# Nanobody mutations against a bacterial DUF2442 domain-containing protein

The target is a bacterial DUF2442 domain-containing protein: MVKITHLEVLEPFQLHLVFDDGVEKIIDGTQFIGEDSFTKPLADPLYFKQVQIYKNGRGIYWSNDYDICPDNLRYYIHAIETRSLQTTQVA

The starting nanobody, numbered sequentially along its chain, is: QVQLQESGGGLVQAGGSLRLSCAASGNTSSIGYMGWYRQAPGKEREFVAGILGSITSYADSVKGRFTISRDNAKNTVYLQMNSLKPEDTAVYYCAAYLTSTAGFYWGQGTQVTVSS

Predicted starting complex, target first:
């Protein structure tokens, strides 16, 4: 399981994430917004920006206990932009 | 690839009402979120109200006084502003967020001035 080392909300619904394997991603957070009680509040940009990293880097979460695991963010959720600084230096 | 045109601003006395409109044109099929933001002189731009599908959101300072609504057939969002106060004086900007790669689009703004 990868760990998240940095999280920034890019207004209003984008997540800039850095993982411990050196990959950076910008993710469109509107794909998490739904109609259930956990995901519906994410449509409020004031609430969305309150997201935090778990202390151990093993996920992001909101105050209503909706959370997303790092492996989903790193490997399965499509990004607007993905970079790996290690790959650039090898070439 | 989305253009936003605000209208409906103007001068109004405290306690009065205004209705702002924002019409979206261009590649509108991927617009998910639309919102209203405002900027008073010397202040940072702040969130006022937003709408995504059936979900509406309001800044605390406008709850109960402002209502956002959307006509999806016209790609238009509205802001009904009631019980206006002098502190509501600002340039009001419409914004749209696309789920494509384009990010966040802004209108040019419309001035709302509330006199005491």
């Amino acid at each position: 399981m990868v760990k998240i080392t940095h999280l920034e909300v890019l207004e209003p619904f984008q997540l800039h994430l850095v993982f411990d394997d050196g990959v950076e991603k910008i993710i469109d957070g509107t794909q998490f917004i739904g109609e259930d009680s956990f995901t519906k509040p994410l449509a409020d940009p004031l609430y969305f920006k309150q997201v935090q990293i778990y202390k151990n880097g093993r996920g992001i979460y909101w105050s209503n206990d909706y959370d997303i695991c790092p492996d989903n963010l790193r490997y399965y959720i499509h990004a607007i932009e993905t970079r790996s600084l290690q790959t650039t230096q090898v070439a | 690839q989305v253009q936003l045109q605000e209208s409906g601003g103007g001068l109004v006395q405290a306690g009065g009402s205004l209705r702002l409109s924002c019409a979206a044109s261009g590649n509108t099929s991927s617009i998910g979120y639309m919102g209203w933001y405002r900027q008073a002189p010397g202040k940072e731009r702040e969130f006022v109200a937003g709408i995504l599908g059936s979900i509406t959101s309001y800044a605390d300072s406008v709850k109960g006084r402002f209502t956002i609504s959307r006509d999806n057939a016209k790609n238009t969002v509205y802001l009904q502003m009631n019980s206006l106060k002098p502190e509501d004086t600002a340039v009001y900007y419409c914004a749209a967020y696309l789920t494509s790669t384009a990010g966040f689009y802004w209108g040019q703004g419309t001035q709302v001035t509330v006199s005491s």

All structures and binding effects here are model predictions, and experiments might show something different.

## Step 1: S57Y

S57Y, in CDR2, is predicted to be deleterious. The original serine hydrogen-bonds to and rests against target D44, whereas the tyrosine variant has no reliable placement. The ring may be too bulky for this site, and the starting nanobody remains the working design.

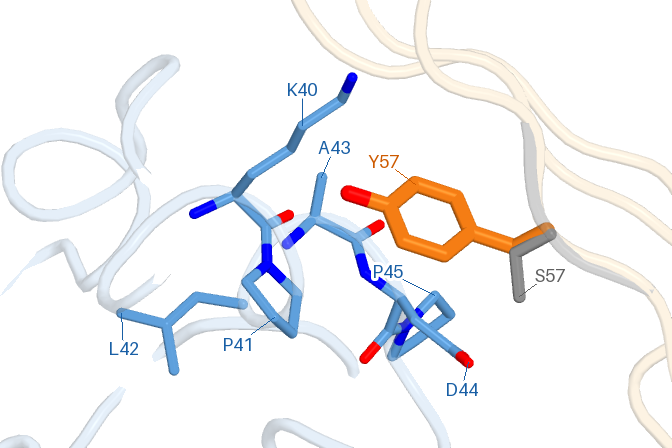
S57Y laid onto the earlier pose near target A43, D44 and P45, with the old side chain gray, the new one orange and the target blue. Throughout, dashed lines are the polar contacts of just the one model drawn; the text follows the consensus of the predictions, so the two can differ.

## Step 2: G53R+S57V+A102I

Computed binding goes up with G53R+S57V+A102I, which becomes the working design. Positions 53 (CDR2) and 102 (CDR3) previously made no consistent contact; now R53 hydrogen-bonds to the backbone of target I33, and I102 meets target I26. V57 gives up the hydrogen bond to target D44 but lies against both A43 and D44.

Binder S54 also gains a hydrogen bond to target E35, while binder F47 loses target L46. The longer side chains plausibly extend the interface, though their contributions cannot be separated.

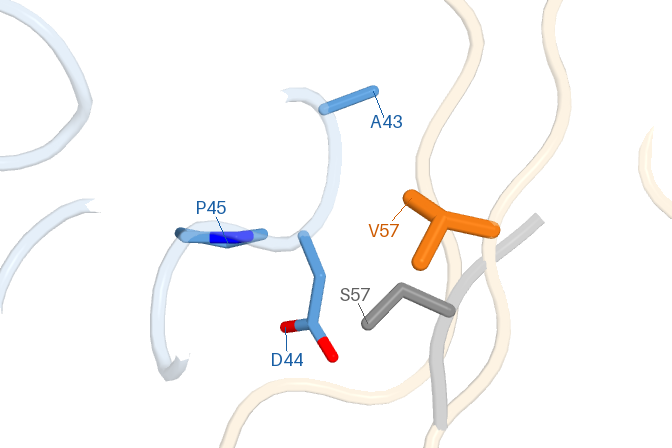
S57V beside target A43, D44 and P45.

## Step 3: T99S+I102F+F104Y

Predicted binding is much weaker with T99S+I102F+F104Y, all in CDR3. The original residues touch target D28, I26 and P12, respectively. The variant cannot be placed with confidence, so the cost could lie in the lost methyl, the added ring or the new hydroxyl.

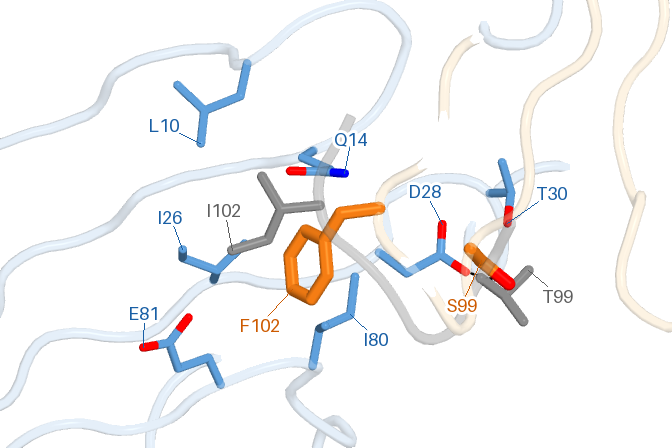
I102F and T99S near target L10, I26, D28 and I80.

## Step 4: Y33W+I55T+T101S

Y33W+I55T+T101S is predicted to be beneficial and is carried forward. In CDR1, Y33 touches only target F13, whereas W33 spans F13 and P45 and hydrogen-bonds to the A43 backbone. The indole suits such a site, offering both a broad face and a donor.

In CDR2, T55 keeps contact with target K40 and adds a hydrogen bond to the backbone of G34, which isoleucine's side chain cannot make. In CDR3, S101 only grazes target Q14, losing the backbone hydrogen bond of T101, but binder Y97 now bonds to Q14. The gain belongs to the three mutations together.

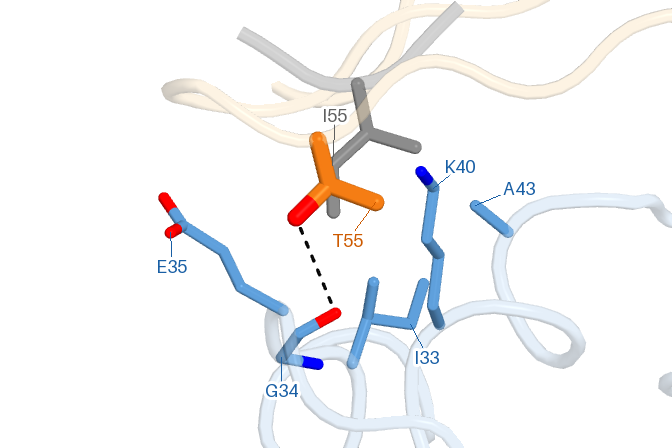
I55T among target I33, G34, E35 and K40.

## Step 5: W33V

With W33V, computed binding goes down sharply. Valine retains target F13 and touches T30, but loses P45 and the hydrogen bond to the A43 backbone. This single mutation suggests that tryptophan's reach, its donor or both are important.

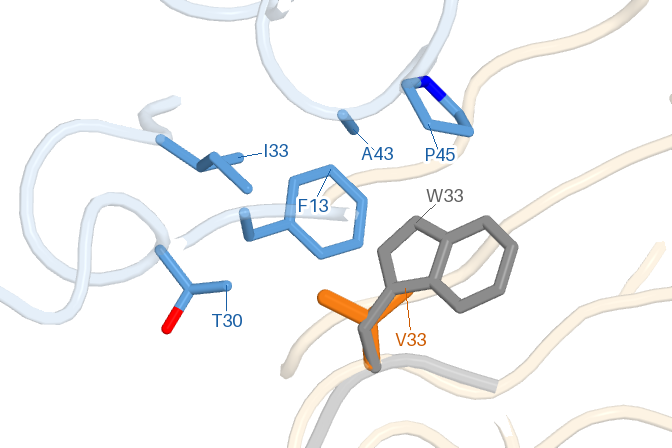
W33V with target F13, T30, A43 and P45.

## Step 6: R53L+S54G+G103S

R53L+S54G+G103S is predicted to be strongly deleterious. In the working design, R53 bonds to the target backbone at T30 and I33, S54 bonds to target E35, and G103 in CDR3 pairs backbone to backbone with target E11. No dependable pose emerges for the variant. Removing the polar groups from CDR2 is one plausible cause, and crowding at position 103 is another.

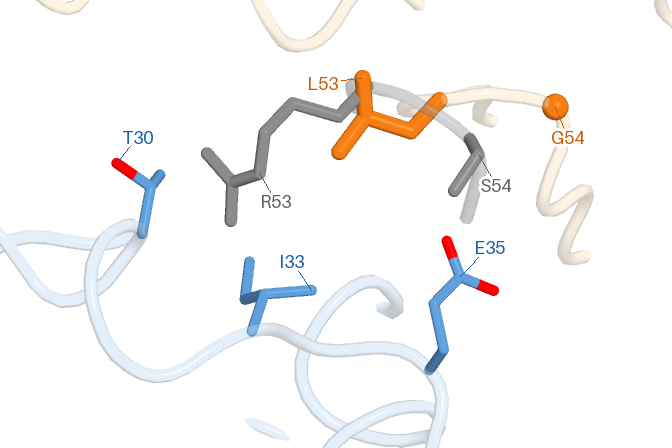
R53L and S54G near target T30, I33 and E35.

## Step 7: S101Q

Predicted binding is stronger with S101Q, which joins the working design. Serine and glutamine alike only brush target Q14, so the contacts do not explain the gain.

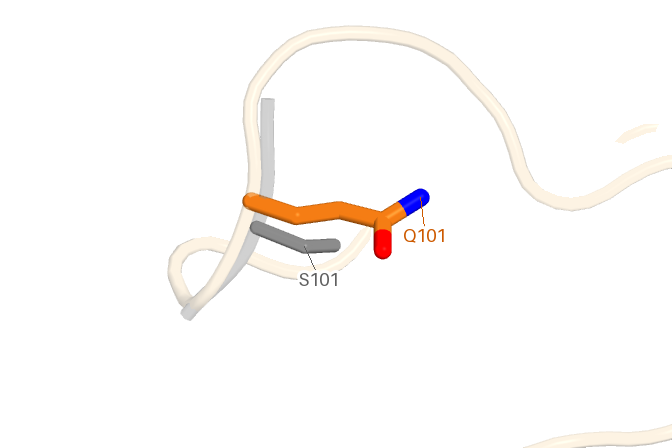
S101Q, with no target residue close enough to be drawn.

## Step 8: W33I

Computed binding goes down steeply with W33I, and the model finds no convincing arrangement of the complex. Like valine, isoleucine has neither the ring that bridges target F13 and P45 nor a side-chain donor for the A43 backbone. Hydrophobicity alone appears insufficient here.

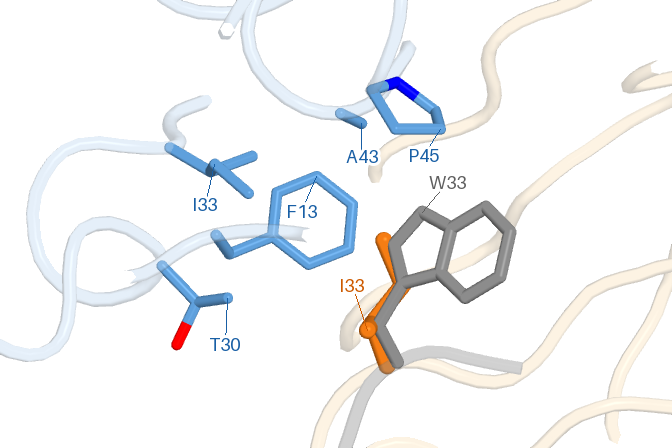
W33I beside target F13, A43 and P45.

## Step 9: R53M+S54Y+F104M

For R53M+S54Y+F104M, predicted binding is far weaker, and the new contacts are uncertain. Methionine cannot reproduce arginine's hydrogen bond to the target I33 backbone, and tyrosine moves the hydroxyl far from where serine meets target E35. F104M also removes the ring against target P12. Any of these could contribute.

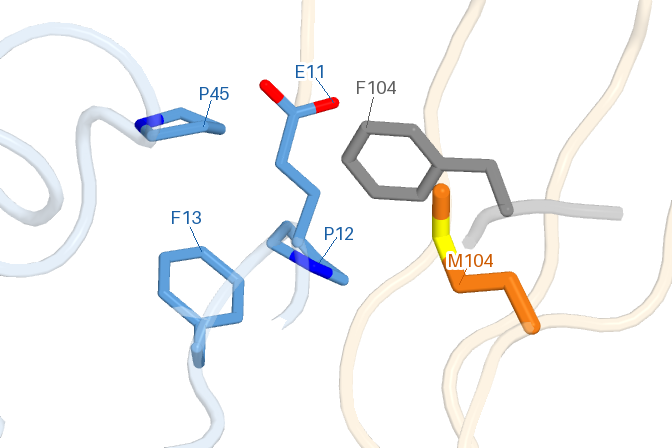
F104M near target E11, P12 and F13.

## Step 10: Y97N

The CDR3 mutation Y97N is predicted to be highly deleterious. Tyrosine lies across target P12, F13, Q14, D28 and T30, hydrogen-bonding to Q14 and D28. Asparagine keeps the D28 bond and touches F13 and T30, but loses P12 and Q14.

Binder T99 also loses its hold on target Q14 and I80, while binder I102 shifts from target L10 to I26 and E81. The ring therefore seems both to cover the target surface and to position the loop.

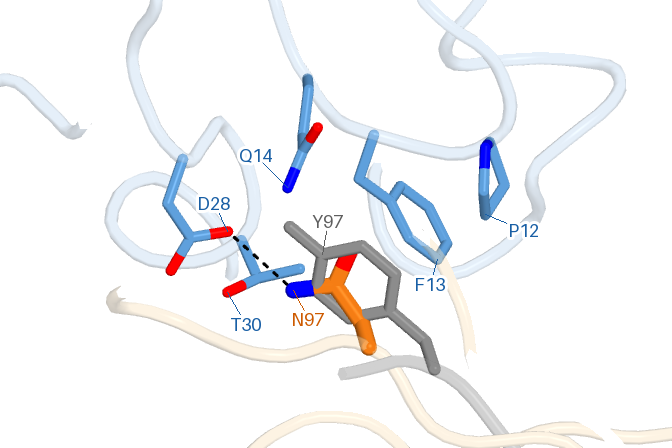
Y97N with target P12, F13, Q14, D28 and T30.

## Step 11: T55I+V57I+Y97W

T55I+V57I+Y97W makes computed binding go down markedly and leaves the pose unresolved. T55I removes the hydroxyl suited to the target G34 backbone, and V57I adds bulk near target K40, A43 and D44. Y97W, though still aromatic, lacks the hydroxyl that can engage target Q14 and D28. Lost hydrogen bonds or crowding could be responsible.

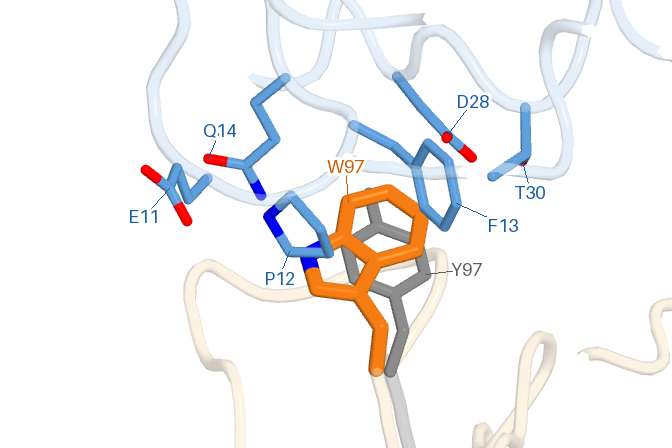
Y97W near target P12, F13, Q14 and D28.

## Step 12: L52Y+S54N+F104Y

Predicted binding is weaker with L52Y+S54N+F104Y. In CDR2, Y52 keeps leucine's contacts with target T30 and I33, while Y104 stays on target P12. However, N54 touches target E35 without serine's hydrogen bond, and binder R53 loses its bond to the target I33 backbone. The decline may reflect this loosened polar anchoring.

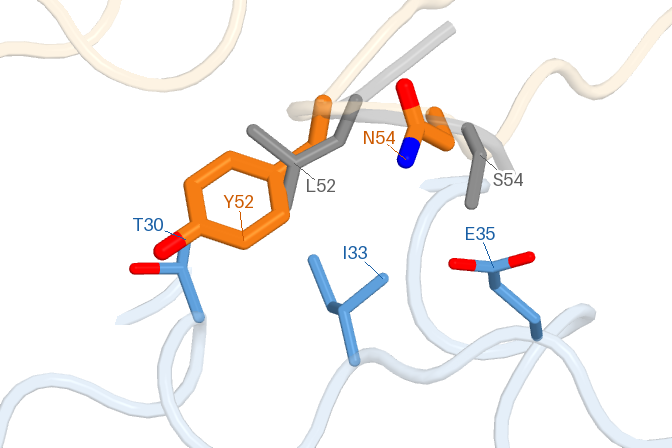
L52Y and S54N beside target T30, I33 and E35.

## Step 13: W33Y+R53V+T99Y

W33Y+R53V+T99Y is predicted to be very deleterious, and its placement is unreliable. The mutations remove the indole that bonds to target A43 and the arginine that bonds to target I33. They also put a large ring where threonine fits against target D28 and I80. No single mutation can be blamed.

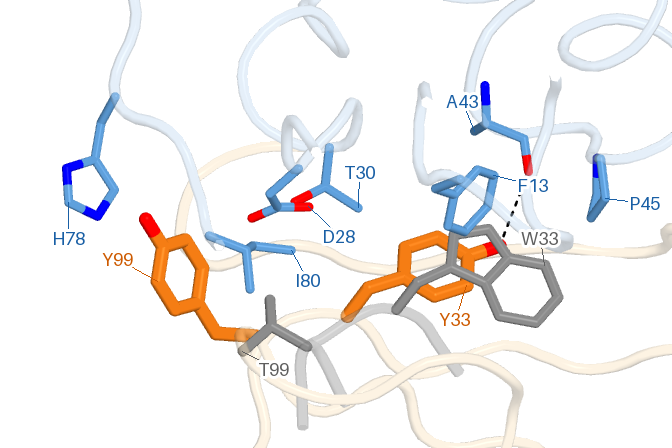
W33Y and T99Y near target F13, D28, A43, P45 and I80.

## Step 14: T55L+Q101H+F104L

Computed binding goes down with T55L+Q101H+F104L. L55 touches target E35 and K40 but loses I33 and the hydrogen bond to G34. H101 gains a backbone hydrogen bond to target Q14, and L104 retains target P12. Meanwhile, binder W33 loses target P45 and its bond to A43, so the new CDR3 contacts apparently fail to offset the losses in the other loops.

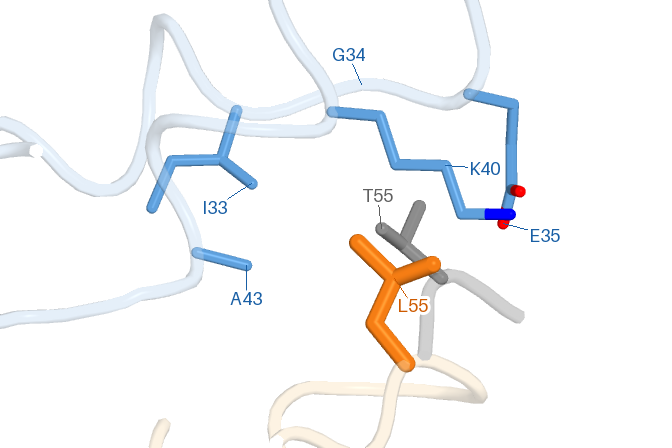
T55L among target I33, G34, E35 and K40.

## Step 15: R53L+I102F+G103F

With R53L+I102F+G103F, predicted binding is substantially weaker, and no trustworthy pose is found. Leucine again removes the donor for the target I33 backbone. The adjacent phenylalanines may also crowd the spot where I102 meets target L10 and G103 approaches target E11.

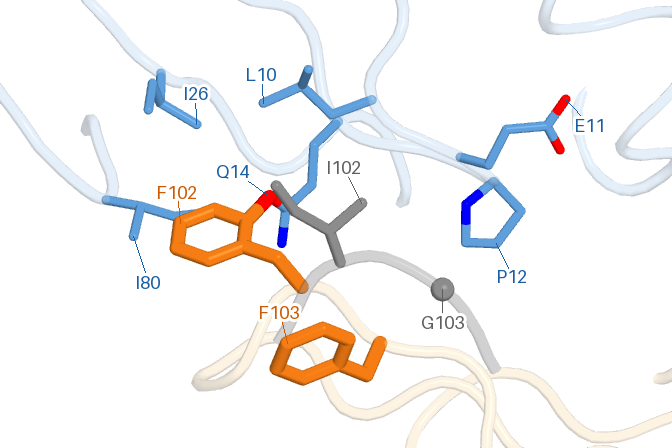
I102F and G103F near target L10, E11 and P12.

## Step 16: Y97F+T99P+G103S

Y97F+T99P+G103S is predicted to be severely deleterious, with no well-defined complex. Phenylalanine lacks tyrosine's hydroxyl for target Q14 and D28, and proline has no amide hydrogen at a position whose backbone bonds to Q14. Serine may disturb glycine's pairing with target E11. Each could unsettle CDR3.

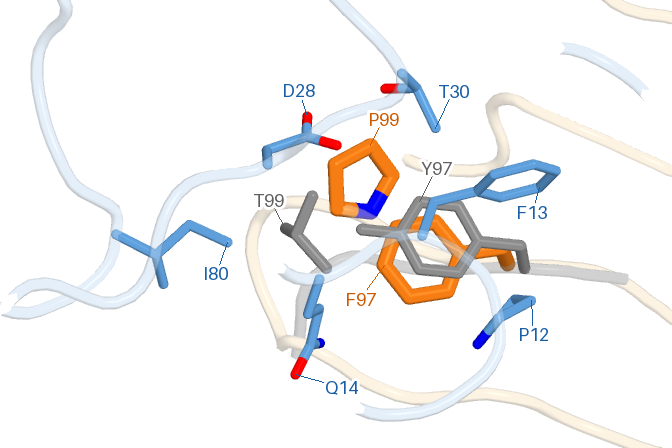
Y97F and T99P with target Q14, D28 and I80.

## The final design

The best design is the one from step 7, carrying Y33W+G53R+I55T+S57V+T101Q+A102I. Its predicted binding is far stronger than that of the start, and its interface is modelled with confidence.

Its sequence is: QVQLQESGGGLVQAGGSLRLSCAASGNTSSIGWMGWYRQAPGKEREFVAGILRSTTVYADSVKGRFTISRDNAKNTVYLQMNSLKPEDTAVYYCAAYLTSQIGFYWGQGTQVTVSS

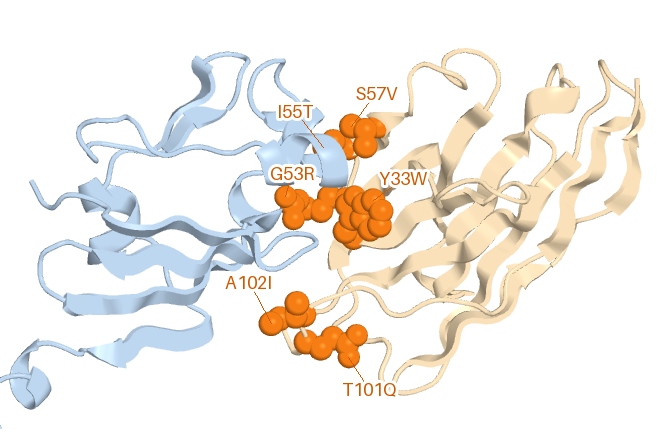
The whole final complex, with the target pale blue, the binder pale orange and side chains that differ from the start as orange spheres.

## What the target wants from a binder

The predictions most clearly favor two aromatic residues that can also hydrogen-bond: W33, spanning target F13 and P45 and bonding to A43, and Y97, covering target P12 and F13 and bonding to Q14 and D28. Smaller replacements at either position are costly even on their own. Glutamine is preferred to serine at 101, for reasons that remain unclear.

The other preferences rest mostly on combined mutations and are less certain. In CDR2, the predictions favor the donors R53, S54 and T55 facing target I33, E35 and G34, with L52 alongside and a compact valine at 57. In CDR3, they favor T99 against target D28 and I80, I102 against L10, G103 beside E11 and F104 on P12.

The changes to avoid are those that remove the CDR2 donors, put tyrosine at 57, or add rings at 99, 102 or 103.